Q: A lysine sits among phenylalanines on one helix of the target, a YfiR family protein from Comamonadaceae. The binder is a 70-residue minibinder with two helices joined by a loop.

Target: MSVRPALPPDRARRRLLAAAAALLPLAAGAQGLAPPRDTLVKAAFLHKFASFVEWPPGAFPKADAPLRIGILGDDLLWRDLNELAHDRDRDGHPVQVARLAPADALAGFHILYIKASSPARIADLLAGVPEGTLTIADSDGAHPRGAVLSFYLEDGRVRFGVSPDAAARQKLRLSPRLLAIARIVQ

Starting binder: MEEERRRLERALERLLRELEREIRYYRFVLRFLGSGGGADPEVLAYFRELFRKPKEAYREVRREYRRRRR

What kind of evidence is there?

A: Every structure and outcome here comes from computation rather than measurement. Each candidate carries substitutions in the binder and is compared with the working design, the best so far.

Q: Is the binder predicted to bind better with p.Tyr25Ile/p.Ser35Ile/p.Ala39Leu?

A: No, far worse. Originally, Tyr25 in the first helix lies against target Arg157 and Val158 and hydrogen-bonds to the Val158 backbone. In the loop, Ser35's backbone bonds to target Lys48, which Ala39 grazes. The candidate has no reliable pose, so no single substitution can be blamed.

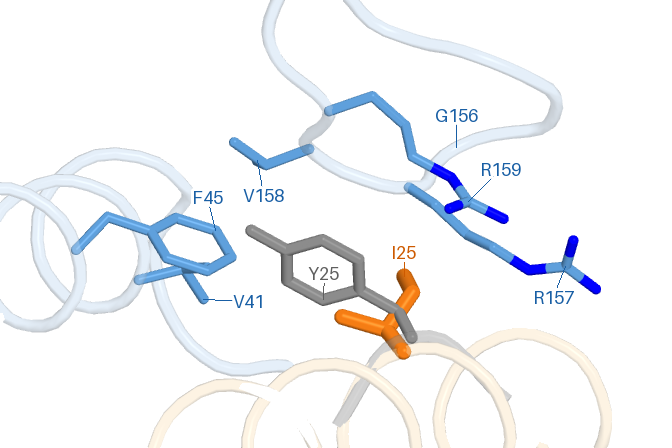
The binder's p.Tyr25Ile near target Arg157 and Val158, with the old side chain gray, the new one orange and target residues blue. In every panel, a dashed line is a polar contact in that particular model; a bond that most other predictions lack is treated as absent in the text.

Q: Is the binder expected to be worse after p.Val29Met/p.Ala39Asp/p.Tyr46Leu?

A: Yes, predicted binding is worse. Met29 keeps valine's contact with target Phe45 and adds Val41, while Asp39 forms a salt bridge with target Lys48. However, Leu46 in the second helix only brushes target Leu40, where tyrosine covers both Pro36 and Leu40. Binder Phe28 and Leu33 also lose contact with target Phe160 and Phe45, respectively.

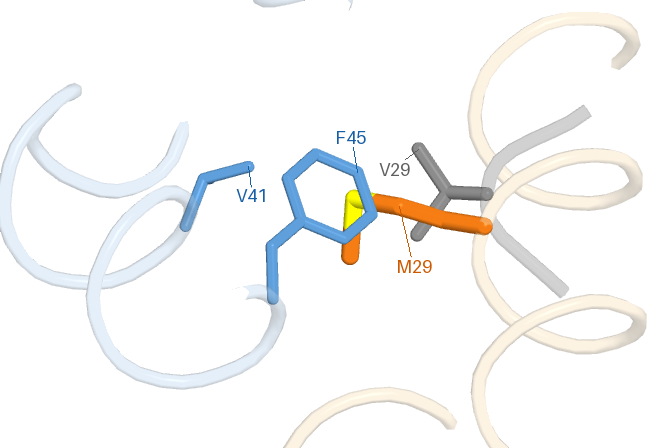
The substitution p.Val29Met beside target Val41 and Phe45.

Q: Explain what p.Leu19Trp/p.Phe32Gln/p.Leu33His does to binding.

A: It severely impairs predicted binding, leaving no trustworthy pose. Leu19 has no steady contact, but Phe32 nestles among target Phe45, Lys48, Phe49, Phe52, Phe160 and Ile181, and Leu33 rests on Ala44, Phe45 and Lys48. Polar side chains plausibly suit this greasy patch poorly, though the substitutions cannot be separated.

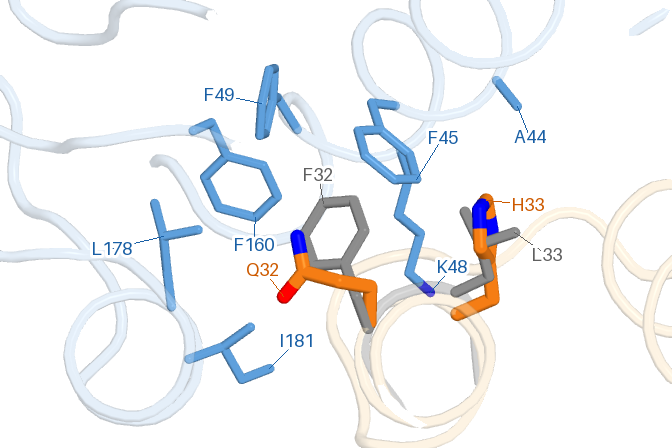
The pair p.Phe32Gln/p.Leu33His, laid onto the earlier pose, near target Phe45, Lys48 and Phe49.

Q: Does p.Tyr26Gly/p.Phe32Trp/p.Arg68Gln improve predicted binding?

A: No, it is far worse. Trp32 keeps phenylalanine's partners and adds target Leu178, but binder Phe28 loses target Phe160, and binder Leu33 loses its packing on Phe45 and Lys48. Gly26 gives up light contacts with target Pro36 and Arg157, and position 68 stays marginal. The larger ring may crowd its neighbours, or glycine may weaken the helix.

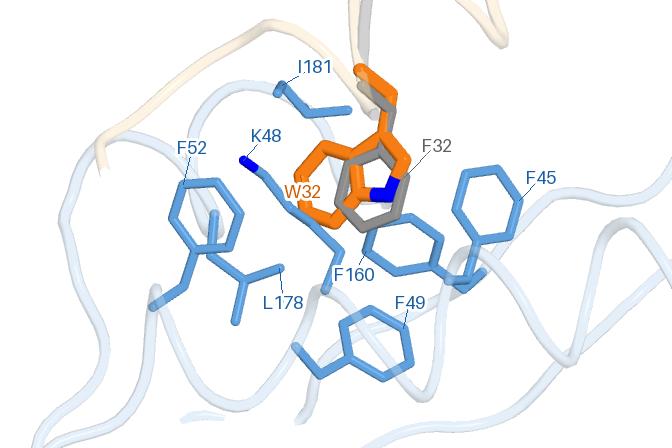
The substitution p.Phe32Trp among target Phe45, Phe49, Phe52 and Phe160.

Q: Is the binder worse after p.Leu33Phe?

A: Yes, it is predicted to bind worse. The ring touches the same target residues, Ala44, Phe45 and Lys48, but the backbone hydrogen bond from position 33 to Lys48 disappears. The pose shifts, and despite new loop contacts, binder Val29 leaves target Phe45 and Gly38 loses its bond to target Arg90. Leucine's shape seems to fit better.

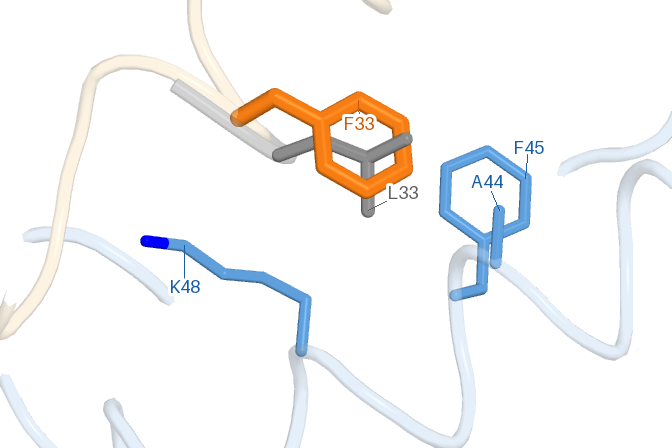
The substitution p.Leu33Phe against target Ala44, Phe45 and Lys48.

Q: Explain the effect of p.Glu22Ala.

A: It leaves predicted binding essentially unchanged. Glu22, in the first helix, only grazes target Arg157, and alanine grazes Arg157 and the target's Leu33. The charge appears to contribute little in this pose.

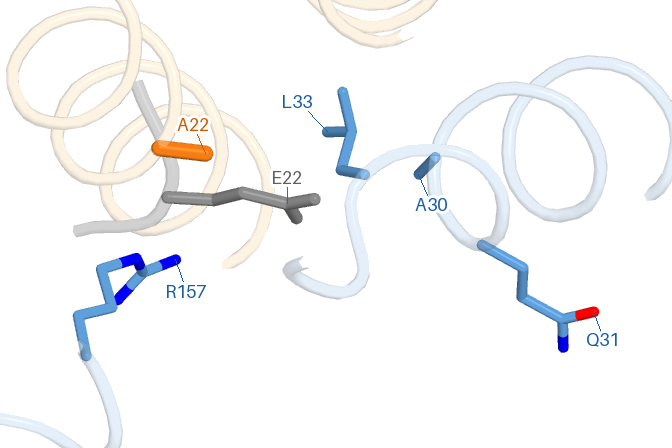
The substitution p.Glu22Ala near target Leu33 and Arg157.

Q: Does the binder bind better with p.Leu19Ala/p.Glu42Pro/p.Glu49Gln?

A: No, worse in the prediction. Positions 19 and 49 have no steady contact before or after, while Pro42, early in the second helix, cannot make glutamate's salt bridge with target Arg88. The pose shifts, binder Asp40 stops packing on Arg88, and Gly37 loses its bond to target Lys48. Disturbing this polar edge may be the cost.

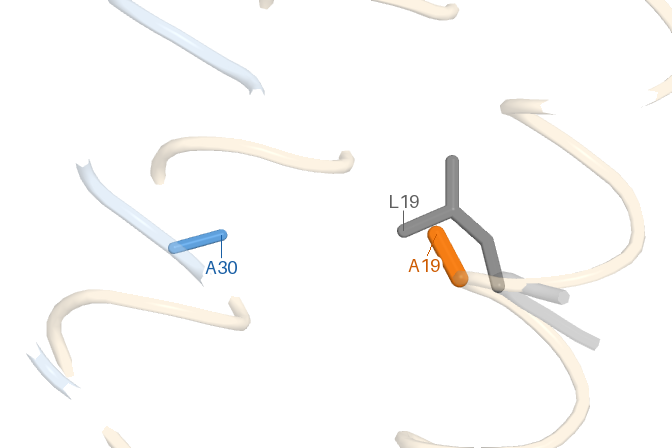
The substitution p.Leu19Ala near target Ala30.

Q: Does p.Leu50Tyr make a worse binder?

A: No, it is predicted to bind better. Leu50, in the second helix, touches only target Pro36. Tyrosine spans Pro35 and Pro36 and hydrogen-bonds to the target's Ala34 backbone. Aromatic rings stack well on prolines, and the hydroxyl probably helps anchor this target loop. This candidate replaces the starting binder as the working design.

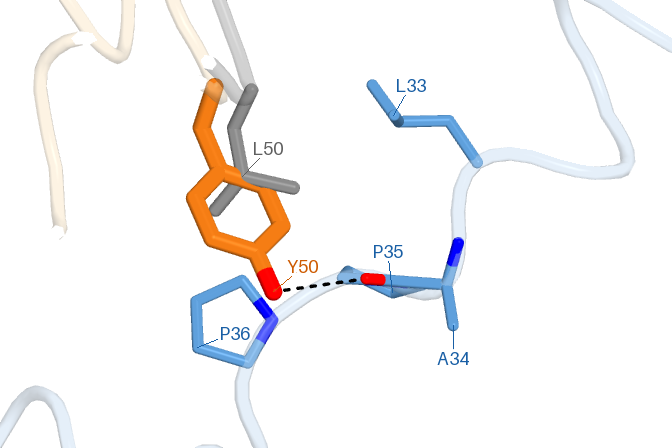
The substitution p.Leu50Tyr beside target Ala34, Pro35 and Pro36.

Q: Explain what p.Phe32Val does.

A: Modelled binding stays about the same. Valine keeps target Phe45, Phe160 and Ile181 but no longer reaches Lys48, Phe49, Phe52 or Leu178. Binder Arg31 and Ser35 pick up target Ile181 and Phe52, respectively, which may compensate. A ring is apparently optional here, but the working design keeps phenylalanine.

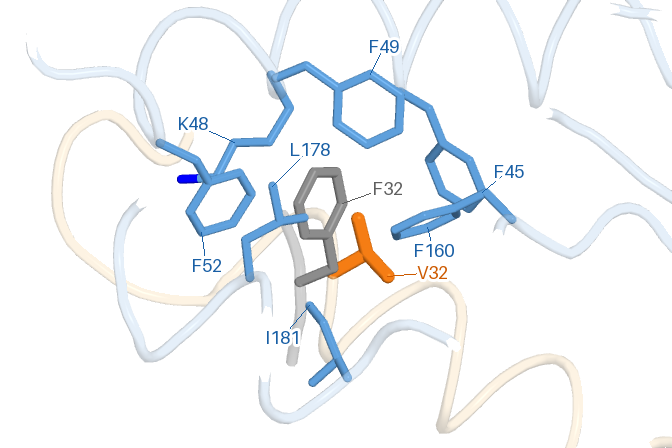
The substitution p.Phe32Val among target Phe45, Phe160 and Ile181.

Q: Is binding better with p.Tyr46Leu alone?

A: No, the prediction is about the same. Leucine again loses target Pro36 and only brushes Leu40, so those contacts seem dispensable with Tyr50 present. That hints that the other substitutions caused the earlier setback, although the working design has since changed.

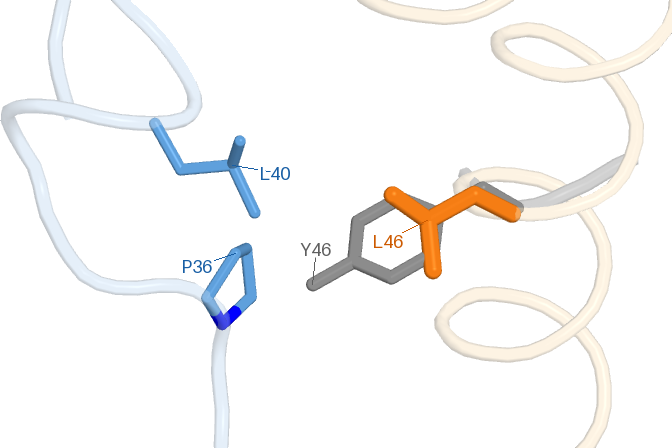
The substitution p.Tyr46Leu near target Pro36 and Leu40.

Q: Is the binder worse after p.Glu4Arg/p.Leu33His/p.Glu42Arg?

A: Yes, far worse by prediction. Position 4 has no steady contact either way. His33 keeps leucine's neighbours but loses the backbone bond to target Lys48, and Arg42 replaces the salt bridge to target Arg88 with a nearby like charge. The pose shifts and binder Val29 leaves target Phe45. Repulsion and poor fit may both contribute.

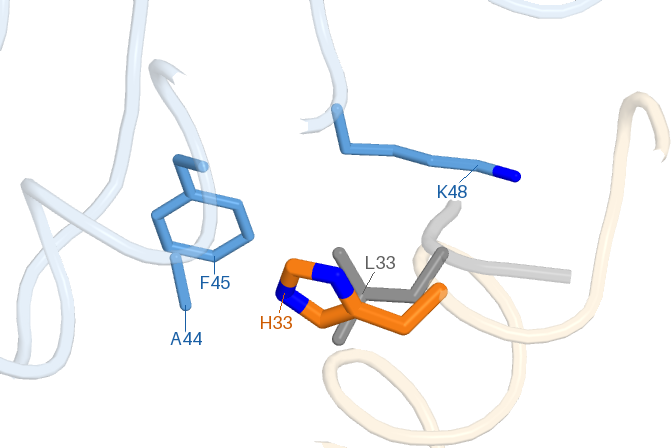
The substitution p.Leu33His against target Ala44, Phe45 and Lys48.

Q: Explain how p.Phe28Tyr affects binding.

A: Predicted binding hardly changes. This first-helix ring still lies on target Phe45, Arg159 and Ile181, losing only Phe160. The hydroxyl seems tolerated but adds no evident benefit.

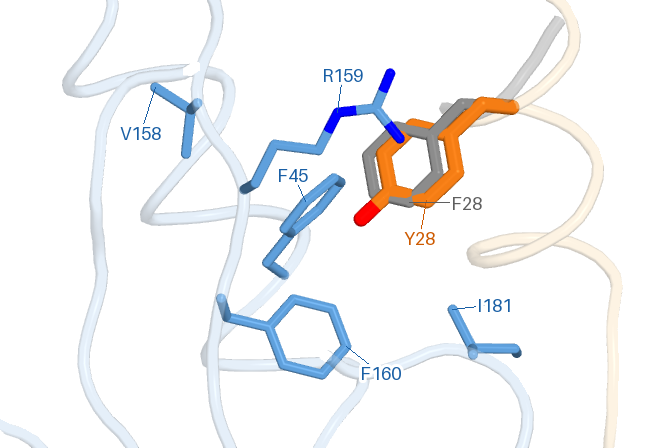
The substitution p.Phe28Tyr near target Phe45, Arg159 and Ile181.

Q: Does p.Arg31Lys give better binding?

A: No, it is expected to be about the same. Neither side chain steadily touches the target from this first-helix position, and the positive charge is preserved.

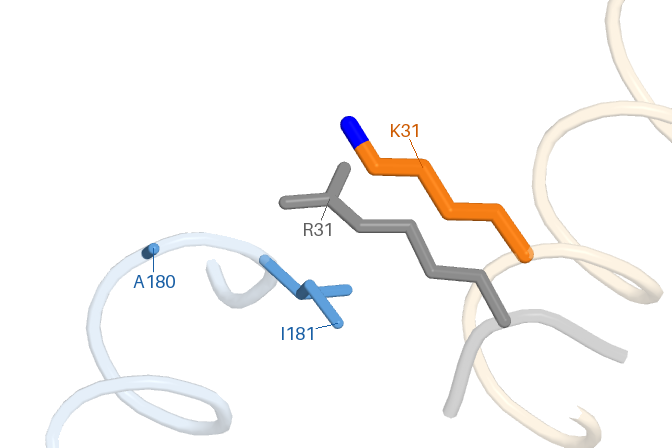
The substitution p.Arg31Lys near target Ala180 and Ile181.

Q: Is the binder worse after p.Phe28Asp?

A: Yes, predicted binding is far worse. Aspartate holds none of the ring's contacts with target Phe45, Arg159, Phe160 and Ile181. The pose shifts, binder Phe32 loses Phe160, and the links from Gly38 to target Arg90 and Glu42 to target Arg88 break. Since tyrosine is tolerated, the position probably needs a broad nonpolar face, despite the neighbouring arginine.

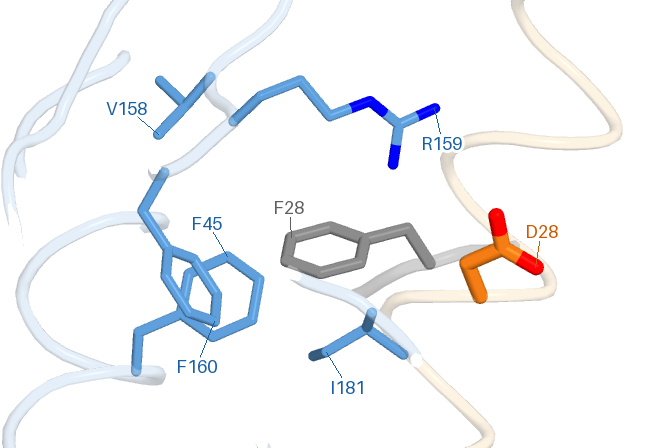
The substitution p.Phe28Asp near target Phe45, Arg159 and Phe160.

Q: Explain what p.Leu8Ile/p.Ser35Ala/p.Pro54Val does.

A: It enhances predicted binding and is carried forward. Positions 8 and 54 have no steady contact before or after, and Ala35 keeps serine's backbone bond to target Lys48. The pose shifts, binder Glu18 gains a salt bridge with target Arg157, and Tyr25 reaches target Arg159. Replacing proline may steady the second helix, but the contacts single out no substitution.

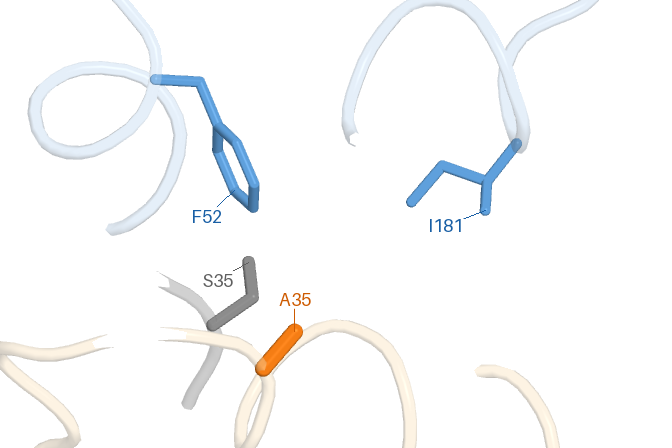
The substitution p.Ser35Ala near target Phe52 and Ile181.

Q: Which design is best overall?

A: The one carrying p.Leu8Ile/p.Ser35Ala/p.Leu50Tyr/p.Pro54Val. It is predicted to bind far better than the start, with a confidently modelled interface.

Final binder: MEEERRRIERALERLLRELEREIRYYRFVLRFLGAGGGADPEVLAYFREYFRKVKEAYREVRREYRRRRR

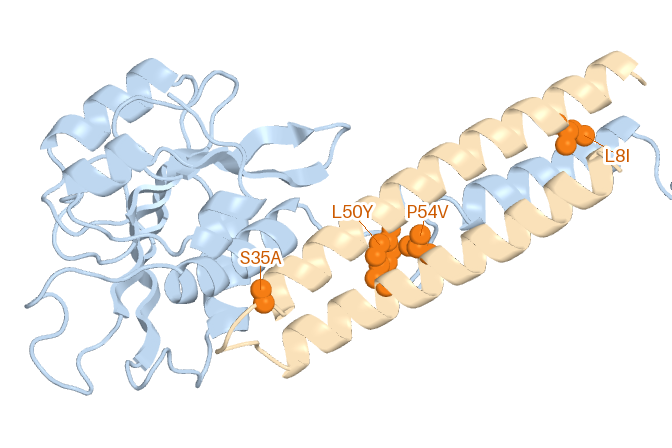
The final complex, with the target pale blue, the binder pale orange and side chains differing from the start as orange spheres.

Q: What does this target want from a binder?

A: The predictions favor a hydrophobic helix face over the target's Phe45, Phe160 and Ile181 patch: an aromatic ring at binder position 28, phenylalanine or valine at 32, and leucine at 33. They also favor tyrosine at 50, against target Pro35 and Pro36.

Around that core, the best model has binder Tyr25 on the target's Arg157 to Arg159 strand, Phe47 on target Val41 and Ala44, and loop backbone bonded to target Lys48 and Arg90. Acidic residues meet the target's arginines, with Asp40 and Glu42 at Arg88 and Glu18 and Glu22 at Arg157.

The predictions argue against aspartate at binder position 28 and phenylalanine at 33. Less certainly, because they appear only in combinations, they disfavor glutamine or tryptophan at 32, histidine at 33, and proline or arginine at 42.